# Side-chain swaps in a nanobody against a Soonwooa T9SS sorting-domain protein

The target was a T9SS type A sorting domain-containing protein from Soonwooa sp.

Target sequence: MGESTTIYPNPAKSDFNIKLADDGKYSVKIYDMTGREVKNLGEVKSNSKNINVPINLNAGKYLVNITKDGVSFTKDLLVK

Starting nanobody, numbered sequentially along the chain: EVQLVESGGGLVQAGGSLRLSCVASGIILGKDFMAWYRQPPGNERDWVATIYKGERYDADSVKGRFTVSRDNAKNTLYLQMNSLEPEDTATYYCWDLINKIWGQGTLVTVSS

Here is the predicted structure of the unmutated complex.
Amino acid sequence: MGESTTIYPNPAKSDFNIKLADDGKYSVKIYDMTGREVKNLGEVKSNSKNINVPINLNAGKYLVNITKDGVSFTKDLLVK
Amino acid sequence: EVQLVESGGGLVQAGGSLRLSCVASGIILGKDFMAWYRQPPGNERDWVATIYKGERYDADSVKGRFTVSRDNAKNTLYLQMNSLEPEDTATYYCWDLINKIWGQGTLVTVSS
Repeated sequence: MGESTTIYPNPAKSDFNIKLADDGKYSVKIYDMTGREVKNLGEVKSNSKNINVPINLNAGKYLVNITKDGVSFTKDLLVK
Repeated sequence: EVQLVESGGGLVQAGGSLRLSCVASGIILGKDFMAWYRQPPGNERDWVATIYKGERYDADSVKGRFTVSRDNAKNTLYLQMNSLEPEDTATYYCWDLINKIWGQGTLVTVSS
């Protein structure tokens, strides 16, 4: 599941997209490198295997934690 | 169930060194975000260091003195603490981002 998931654009500026293997309900959270949660979309439903995520974050590196049915994985996000 | 157990704390003289260990069970380190935090007496927990996929991130207050590392064969996270100062006195906790679980903590006391 995690390997088929991609994030674009990366680097991102004002939003990014999560391309998923399957449609469904996902929990999406973004953390900074200290482990502090900086954005929580809660549960979101994908549309055509995609979730759009708006952001207003300082430039830097972040972790996107994506959870479906209790299974979690992370993707690196660069913000410019 | 996921369980994190810290050890290696104790009393140390200023300028000394300690290595803390955090043993994780119920998860395999190596692809999870793991961090060290510390709670000085009477204060809130402060971030110390993070390891994620081999990359290390440090708080400015410990940069150059503390090194986070991982031994995946032993499923263990380490914090090497050098050049300890009295301000480093705190209970140190490891933290698992994915499972949102803290260890019970290990006390480090640095005497002048």

Every structure and effect described here was computed, and none was measured.

## F33N + I98T

In the binder's CDR1, Phe33 lay against target Met33, Thr34, Gly35 and Leu63, while Ile98 in CDR3 only grazed target Asn65 and Thr74. With both made polar, the candidate was predicted to bind far worse and was dropped. No reliable complex emerged. Removing nonpolar cover from Met33 and Leu63 was a plausible cause, although the two swaps could not be separated.

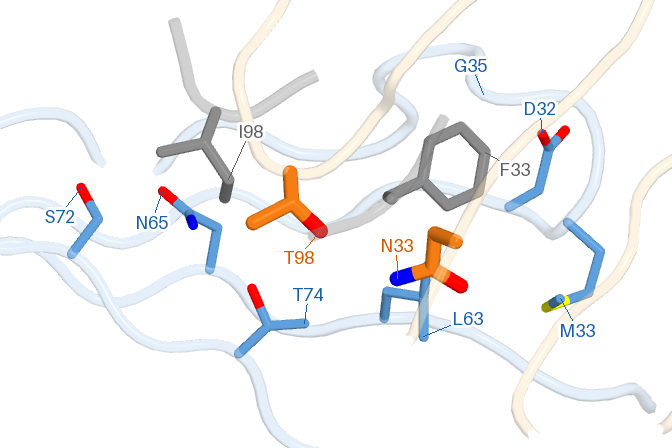
F33N + I98T, with old side chains in gray, new ones in orange and target residues, including Met33, Leu63, Asn65 and Thr74, in blue. Throughout, dashed lines are the polar contacts of just the one model drawn; the text counts only contacts that most of the models share.

## T50L

Binder Thr50, in CDR2, formed a hydrogen bond to the backbone of target Met33. Leucine here made a much poorer predicted binder, and the parent sequence stayed. The candidate could not be placed with confidence, probably because leucine lacks the hydroxyl for that bond and needs more room.

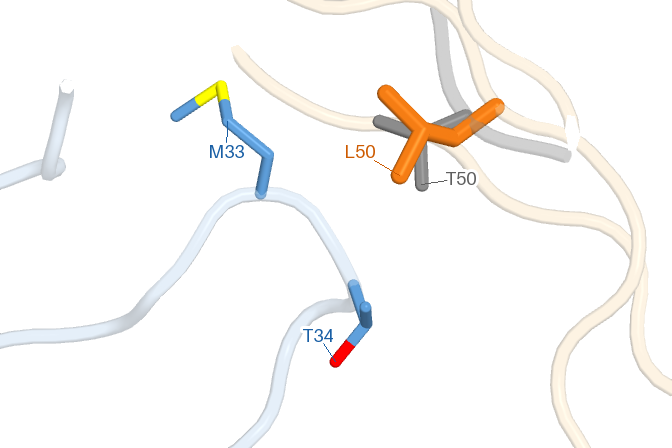
T50L laid onto the parent sequence's pose, beside target Met33 and Thr34.

## Y52F

The binder's Tyr52, in CDR2, rested on target Leu63 and Asp76 and hydrogen-bonded to Asp76. Removing its hydroxyl left predicted binding about the same, and the swap was not adopted. Phe52 kept both packing contacts without the bond. Binder Asp32 now touched target Thr74, and binder Lys53 bonded to that residue's backbone, which may have offset the loss.

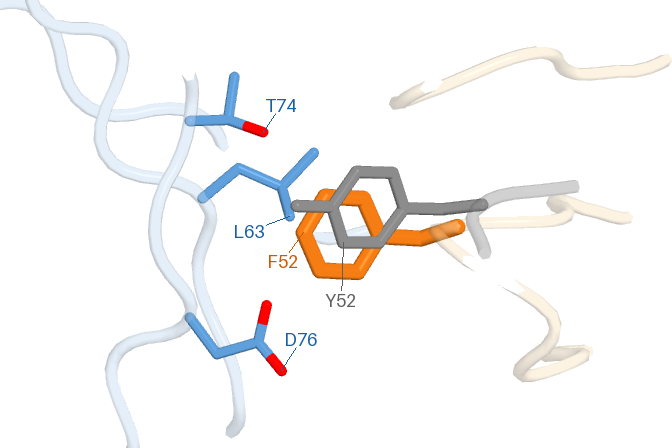
Y52F beside target Leu63, Thr74 and Asp76.

## Y52S + K100G

This candidate shortened binder Tyr52, the partner of target Leu63 and Asp76, and removed the side chain of CDR3 Lys100, which brushed target Tyr31. It was predicted to bind far worse and was discarded. Its position on the target was uncertain. Serine may have been too short to reach Asp76, or glycine may have loosened CDR3.

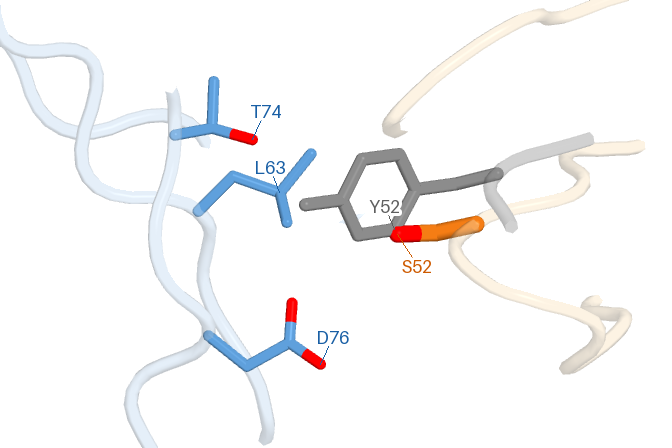
The Y52S swap of this pair, with target Leu63, Thr74 and Asp76.

## L97T + I98L

These swaps changed neighbouring CDR3 residues: Leu97, which leaned on target Tyr31, and Ile98, at the fringe of target Asn65 and Thr74. Together they gave a better predicted binder, which became the parent sequence.

Thr97 contacted target Tyr31 and Gly35, and Leu98 settled against Tyr31 and Asn65. Binder Trp95 gained a hydrogen bond to the Gly35 backbone, binder Lys100 formed a salt bridge with target Glu37, and binder Phe33 exchanged target Thr34 for Tyr31. A smaller residue at 97 and different branching at 98 probably let the loop sit closer, but neither swap could be credited alone.

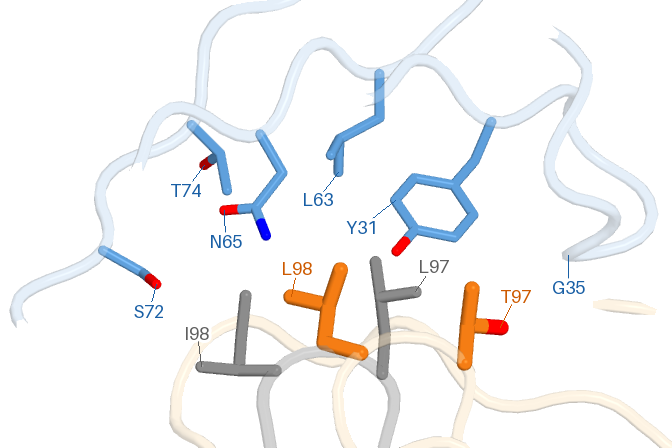
L97T + I98L with target Tyr31, Gly35, Leu63, Asn65 and Thr74.

## F33P + Y57D

Binder Phe33 now touched target Tyr31, Met33, Gly35 and Leu63, and Tyr57 in CDR2 also lay on target Met33. Replacing both rings produced a candidate predicted to bind far worse, so the parent sequence was retained. No dependable binding arrangement was found. Proline may have distorted CDR1, and aspartate would have put a charge beside a nonpolar methionine.

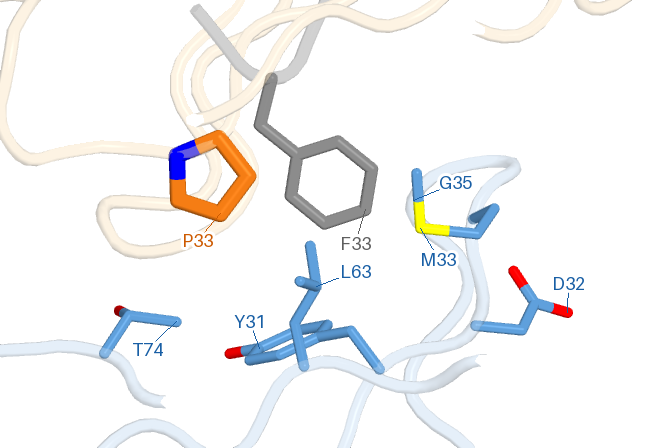
The F33P swap of this pair, near target Tyr31, Met33, Gly35 and Leu63.

## F33L

Here binder Phe33 alone was changed, with its contacts to target Tyr31, Met33, Gly35 and Leu63 at stake. The candidate was predicted to bind far better and took over as the parent sequence.

Leu33 touched only target Met33 and Leu63, but binder Leu98 now reached target Thr74 and binder Lys100 packed against target Tyr31. Leucine probably preserved the useful hydrophobic contact while its smaller bulk let CDR3 fit more snugly.

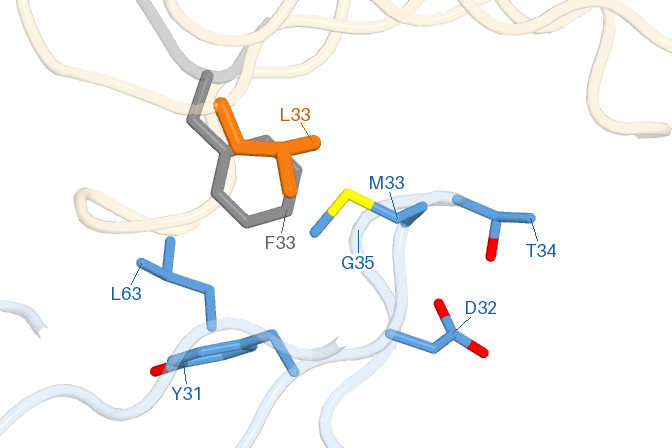
F33L among target Tyr31, Met33, Thr34, Gly35 and Leu63.

## K100M

Binder Lys100 lay along target Tyr31 and paired with Glu37, although it also sat near the like charge of target Lys29. With methionine, similar in length but uncharged, the candidate was a poorer predicted binder and was set aside. Met100 made no lasting target contact, and binder Leu33 lost touch with target Leu63. The missing salt bridge or that shift in packing could have contributed.

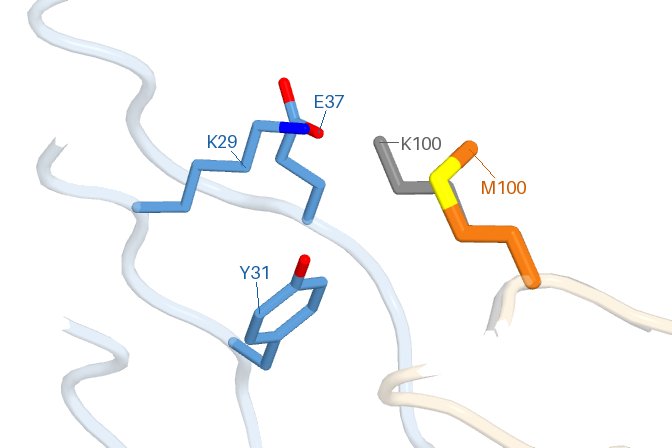
K100M near target Lys29, Tyr31 and Glu37.

## L98W

Binder Leu98 sat among target Tyr31, Leu63, Asn65 and Thr74. The tryptophan candidate was predicted to bind far worse and was not kept. Trp98 retained only Tyr31 and Thr74, while binder Tyr52 lost its contacts with target Met33 and Asp76, including the hydrogen bond. The large ring apparently did not fit, and may have tilted CDR2 away from the target.

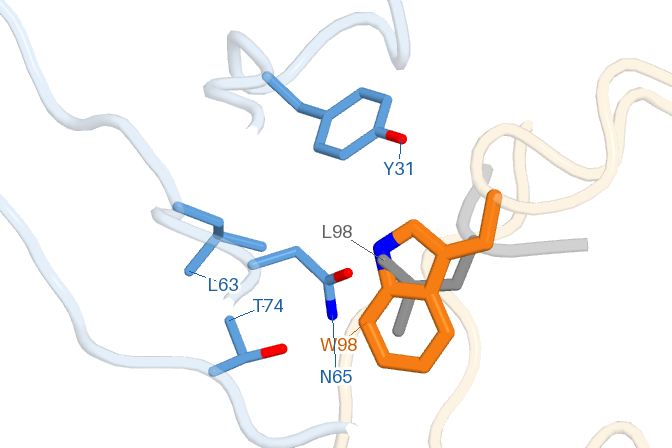
L98W with target Tyr31, Leu63, Asn65 and Thr74.

## Y52N

In this parent sequence, Tyr52 contacted target Met33, Lys61, Leu63 and Asp76, with a hydrogen bond to the last. Asparagine gave a comparable predicted binder, and tyrosine was kept.

Asn52 preserved the Met33 contact and the Asp76 bond. Binder Asp32 gained contact with target Leu63 and a hydrogen bond to Thr74, and binder Leu33 reached target Tyr31. Binder Lys53 lost a salt bridge to Asp76, while binder Leu98 and Lys100 parted from Thr74 and Tyr31, respectively. The ring thus seemed dispensable when the bond survived and neighbours adjusted.

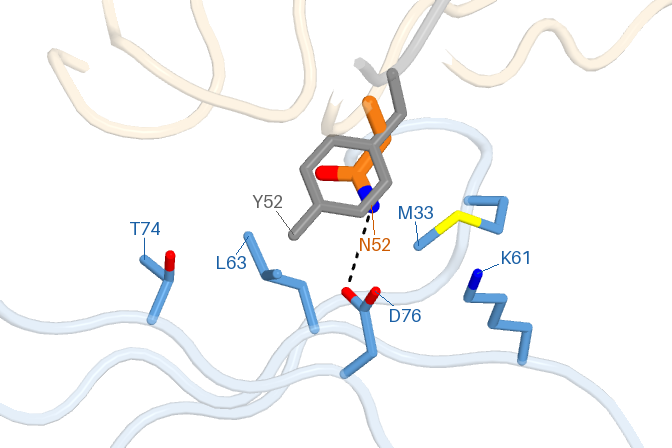
Y52N beside target Met33, Lys61, Leu63, Thr74 and Asp76.

## K100A

This swap trimmed binder Lys100, which touched target Tyr31 and lay between Glu37 and Lys29. The candidate was predicted to bind about as well as the parent sequence, which remained in place. Ala100 had no persistent target contact, so the salt bridge appeared expendable, perhaps because repulsion from Lys29 cancelled its benefit. Charge loss alone therefore did not explain K100M, where the disturbed Leu33 packing may have mattered more.

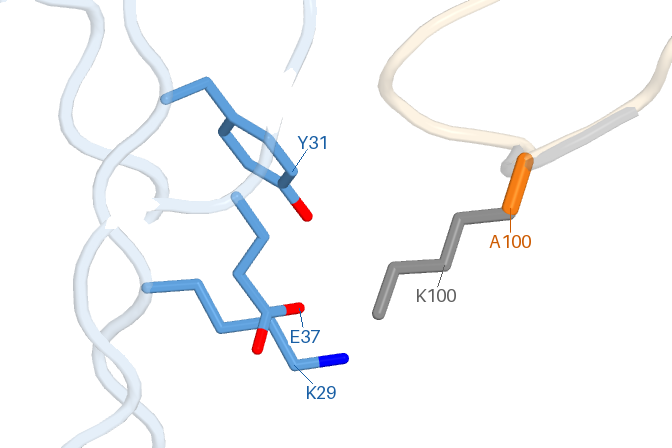
K100A near target Lys29, Tyr31 and Glu37.

## L33F + T97L

Two starting residues were restored, replacing binder Leu33, on target Met33 and Leu63, and binder Thr97, on target Tyr31 and Gly35. The result was a much poorer predicted binder and was rejected.

Phe33 added contacts with target Thr34 and Gly35, and Leu97 touched Tyr31 and Leu63. However, binder Trp95 lost its bond to Gly35, and binder Leu98 left Tyr31 and Leu63. The bulkier pair probably crowded out its neighbours, consistent with the F33L result, though the share due to T97L was unresolved.

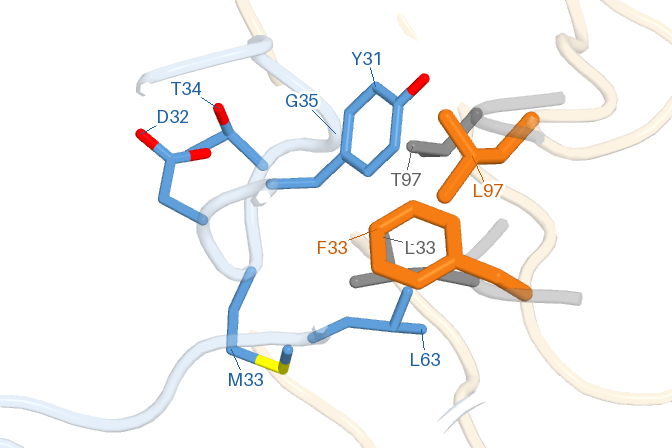
L33F + T97L with target Tyr31, Met33, Thr34, Gly35 and Leu63.

## T50R + W95L

Binder Thr50 and CDR3 Trp95 each packed against the target and hydrogen-bonded to its backbone, at Met33 and Gly35 respectively. Swapping both gave a candidate predicted to bind far worse, and it went no further. Modelling yielded no trustworthy complex. Leucine cannot replace the indole's hydrogen bond, and arginine was probably too long for the space at 50, so either swap could have been responsible.

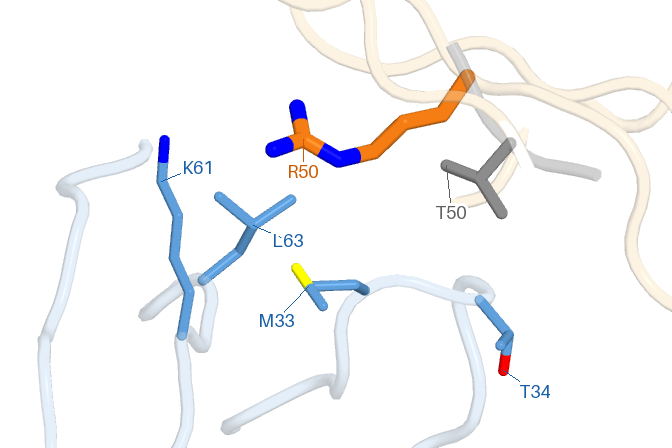
The T50R swap of this pair, with target Met33, Thr34, Lys61 and Leu63.

## Y52F revisited

The hydroxyl of binder Tyr52 was removed again, now in the parent sequence carrying Leu33, Thr97 and Leu98, where the residue touched target Met33, Lys61 and Leu63 and bonded to Asp76. This time the candidate was a far poorer predicted binder, and Tyr52 stayed.

Phe52 contacted target Met33, Tyr62, Leu63 and Asp76 but made no hydrogen bond. The surrounding changes resembled those with Y52N: binder Asp32 gained Leu63 and Thr74, while binder Leu98 and Lys100 lost Thr74 and Tyr31. That pointed to the missing Asp76 bond as the likely cause. The contacts did not fully explain why the starting design had tolerated the same swap.

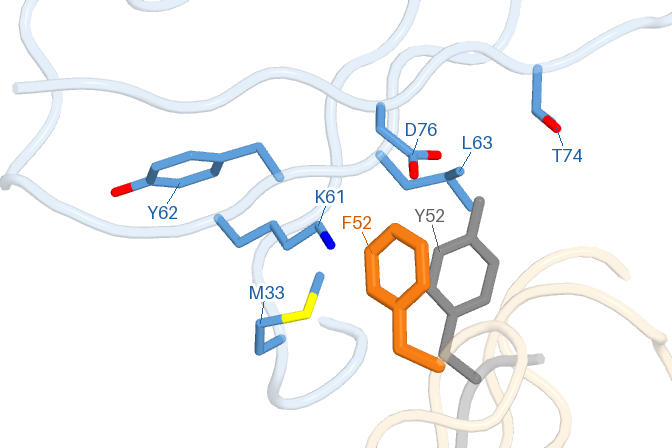
Y52F with target Met33, Lys61, Tyr62, Leu63 and Asp76.

## L33A + K53R

Binder Leu33 covered target Met33 and Leu63, and Lys53 in CDR2 formed a salt bridge with target Asp76. Predicted binding was far worse with alanine and arginine in their places, and the parent sequence stood. The candidate had no convincing docked position. Since arginine retains the charge, an alanine too small to cover the hydrophobic patch was the likelier cause, though neither swap was tested alone.

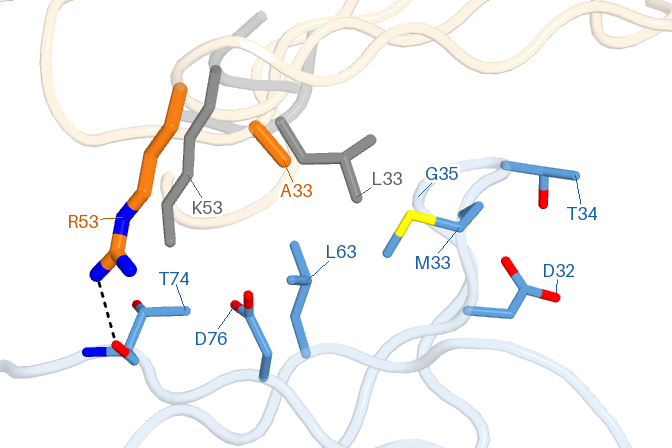
L33A + K53R near target Met33, Leu63, Thr74 and Asp76.

## K53T + L98F

This candidate altered binder Lys53, paired with target Asp76, and binder Leu98, nestled among target Tyr31, Leu63, Asn65 and Thr74. It was predicted to bind worse and was not carried forward. Thr53 made no stable target contact, and Phe98 kept only Tyr31. As with L98W, binder Tyr52 came away from Met33 and Asp76, suggesting that an aromatic ring at 98 displaced CDR2. The lost salt bridge may have added to the cost.

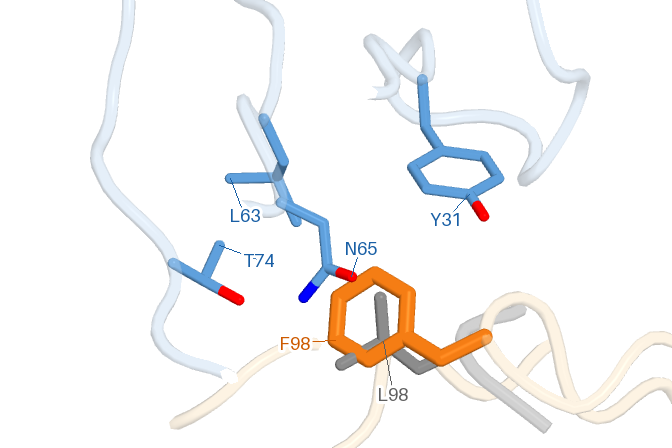
The L98F swap of this pair, with target Tyr31, Leu63, Asn65 and Thr74.

## Final design and target preferences

The best design combined F33L + L97T + I98L. It was predicted to bind far better than the starting nanobody, with a confidently modelled interface.

Final sequence: EVQLVESGGGLVQAGGSLRLSCVASGIILGKDLMAWYRQPPGNERDWVATIYKGERYDADSVKGRFTVSRDNAKNTLYLQMNSLEPEDTATYYCWDTLNKIWGQGTLVTVSS

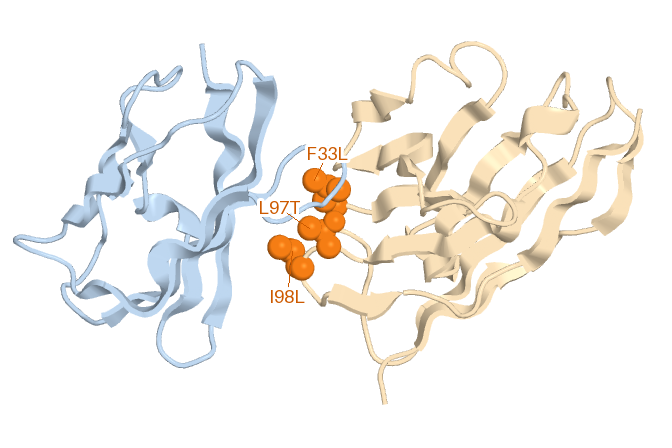
The final complex, with the target in pale blue, the binder in pale orange and side chains that differ from the start as orange spheres.

The predictions favored a close fit around the target's Met33–Gly35 loop and the neighbouring strand residues Tyr31 and Leu63. Binder position 33 did best with a medium-sized nonpolar side chain, leucine, on target Met33 and Leu63. In CDR3, the favored pair was compact Thr97 beside target Tyr31 and Gly35 with Leu98 across Tyr31, Leu63, Asn65 and Thr74.

Hydrogen bonds appeared to anchor this packing: binder Thr50 and Trp95 to the target loop's backbone, and a donor at binder position 52, tyrosine or asparagine, to target Asp76. Binder Lys53 and Lys100 formed salt bridges, but each could be lost with little predicted change. Binder Tyr37 and Trp47 on target Thr34, Tyr57 on Met33 and Glu55 on Lys61 completed the interface, though none was tested alone.

The predictions argued against aromatic bulk at binder positions 33 and 98, larger side chains at 50, methionine at 100 and, in the final setting, phenylalanine at 52. Small or polar residues and proline at 33 also fared badly, although only alongside other swaps.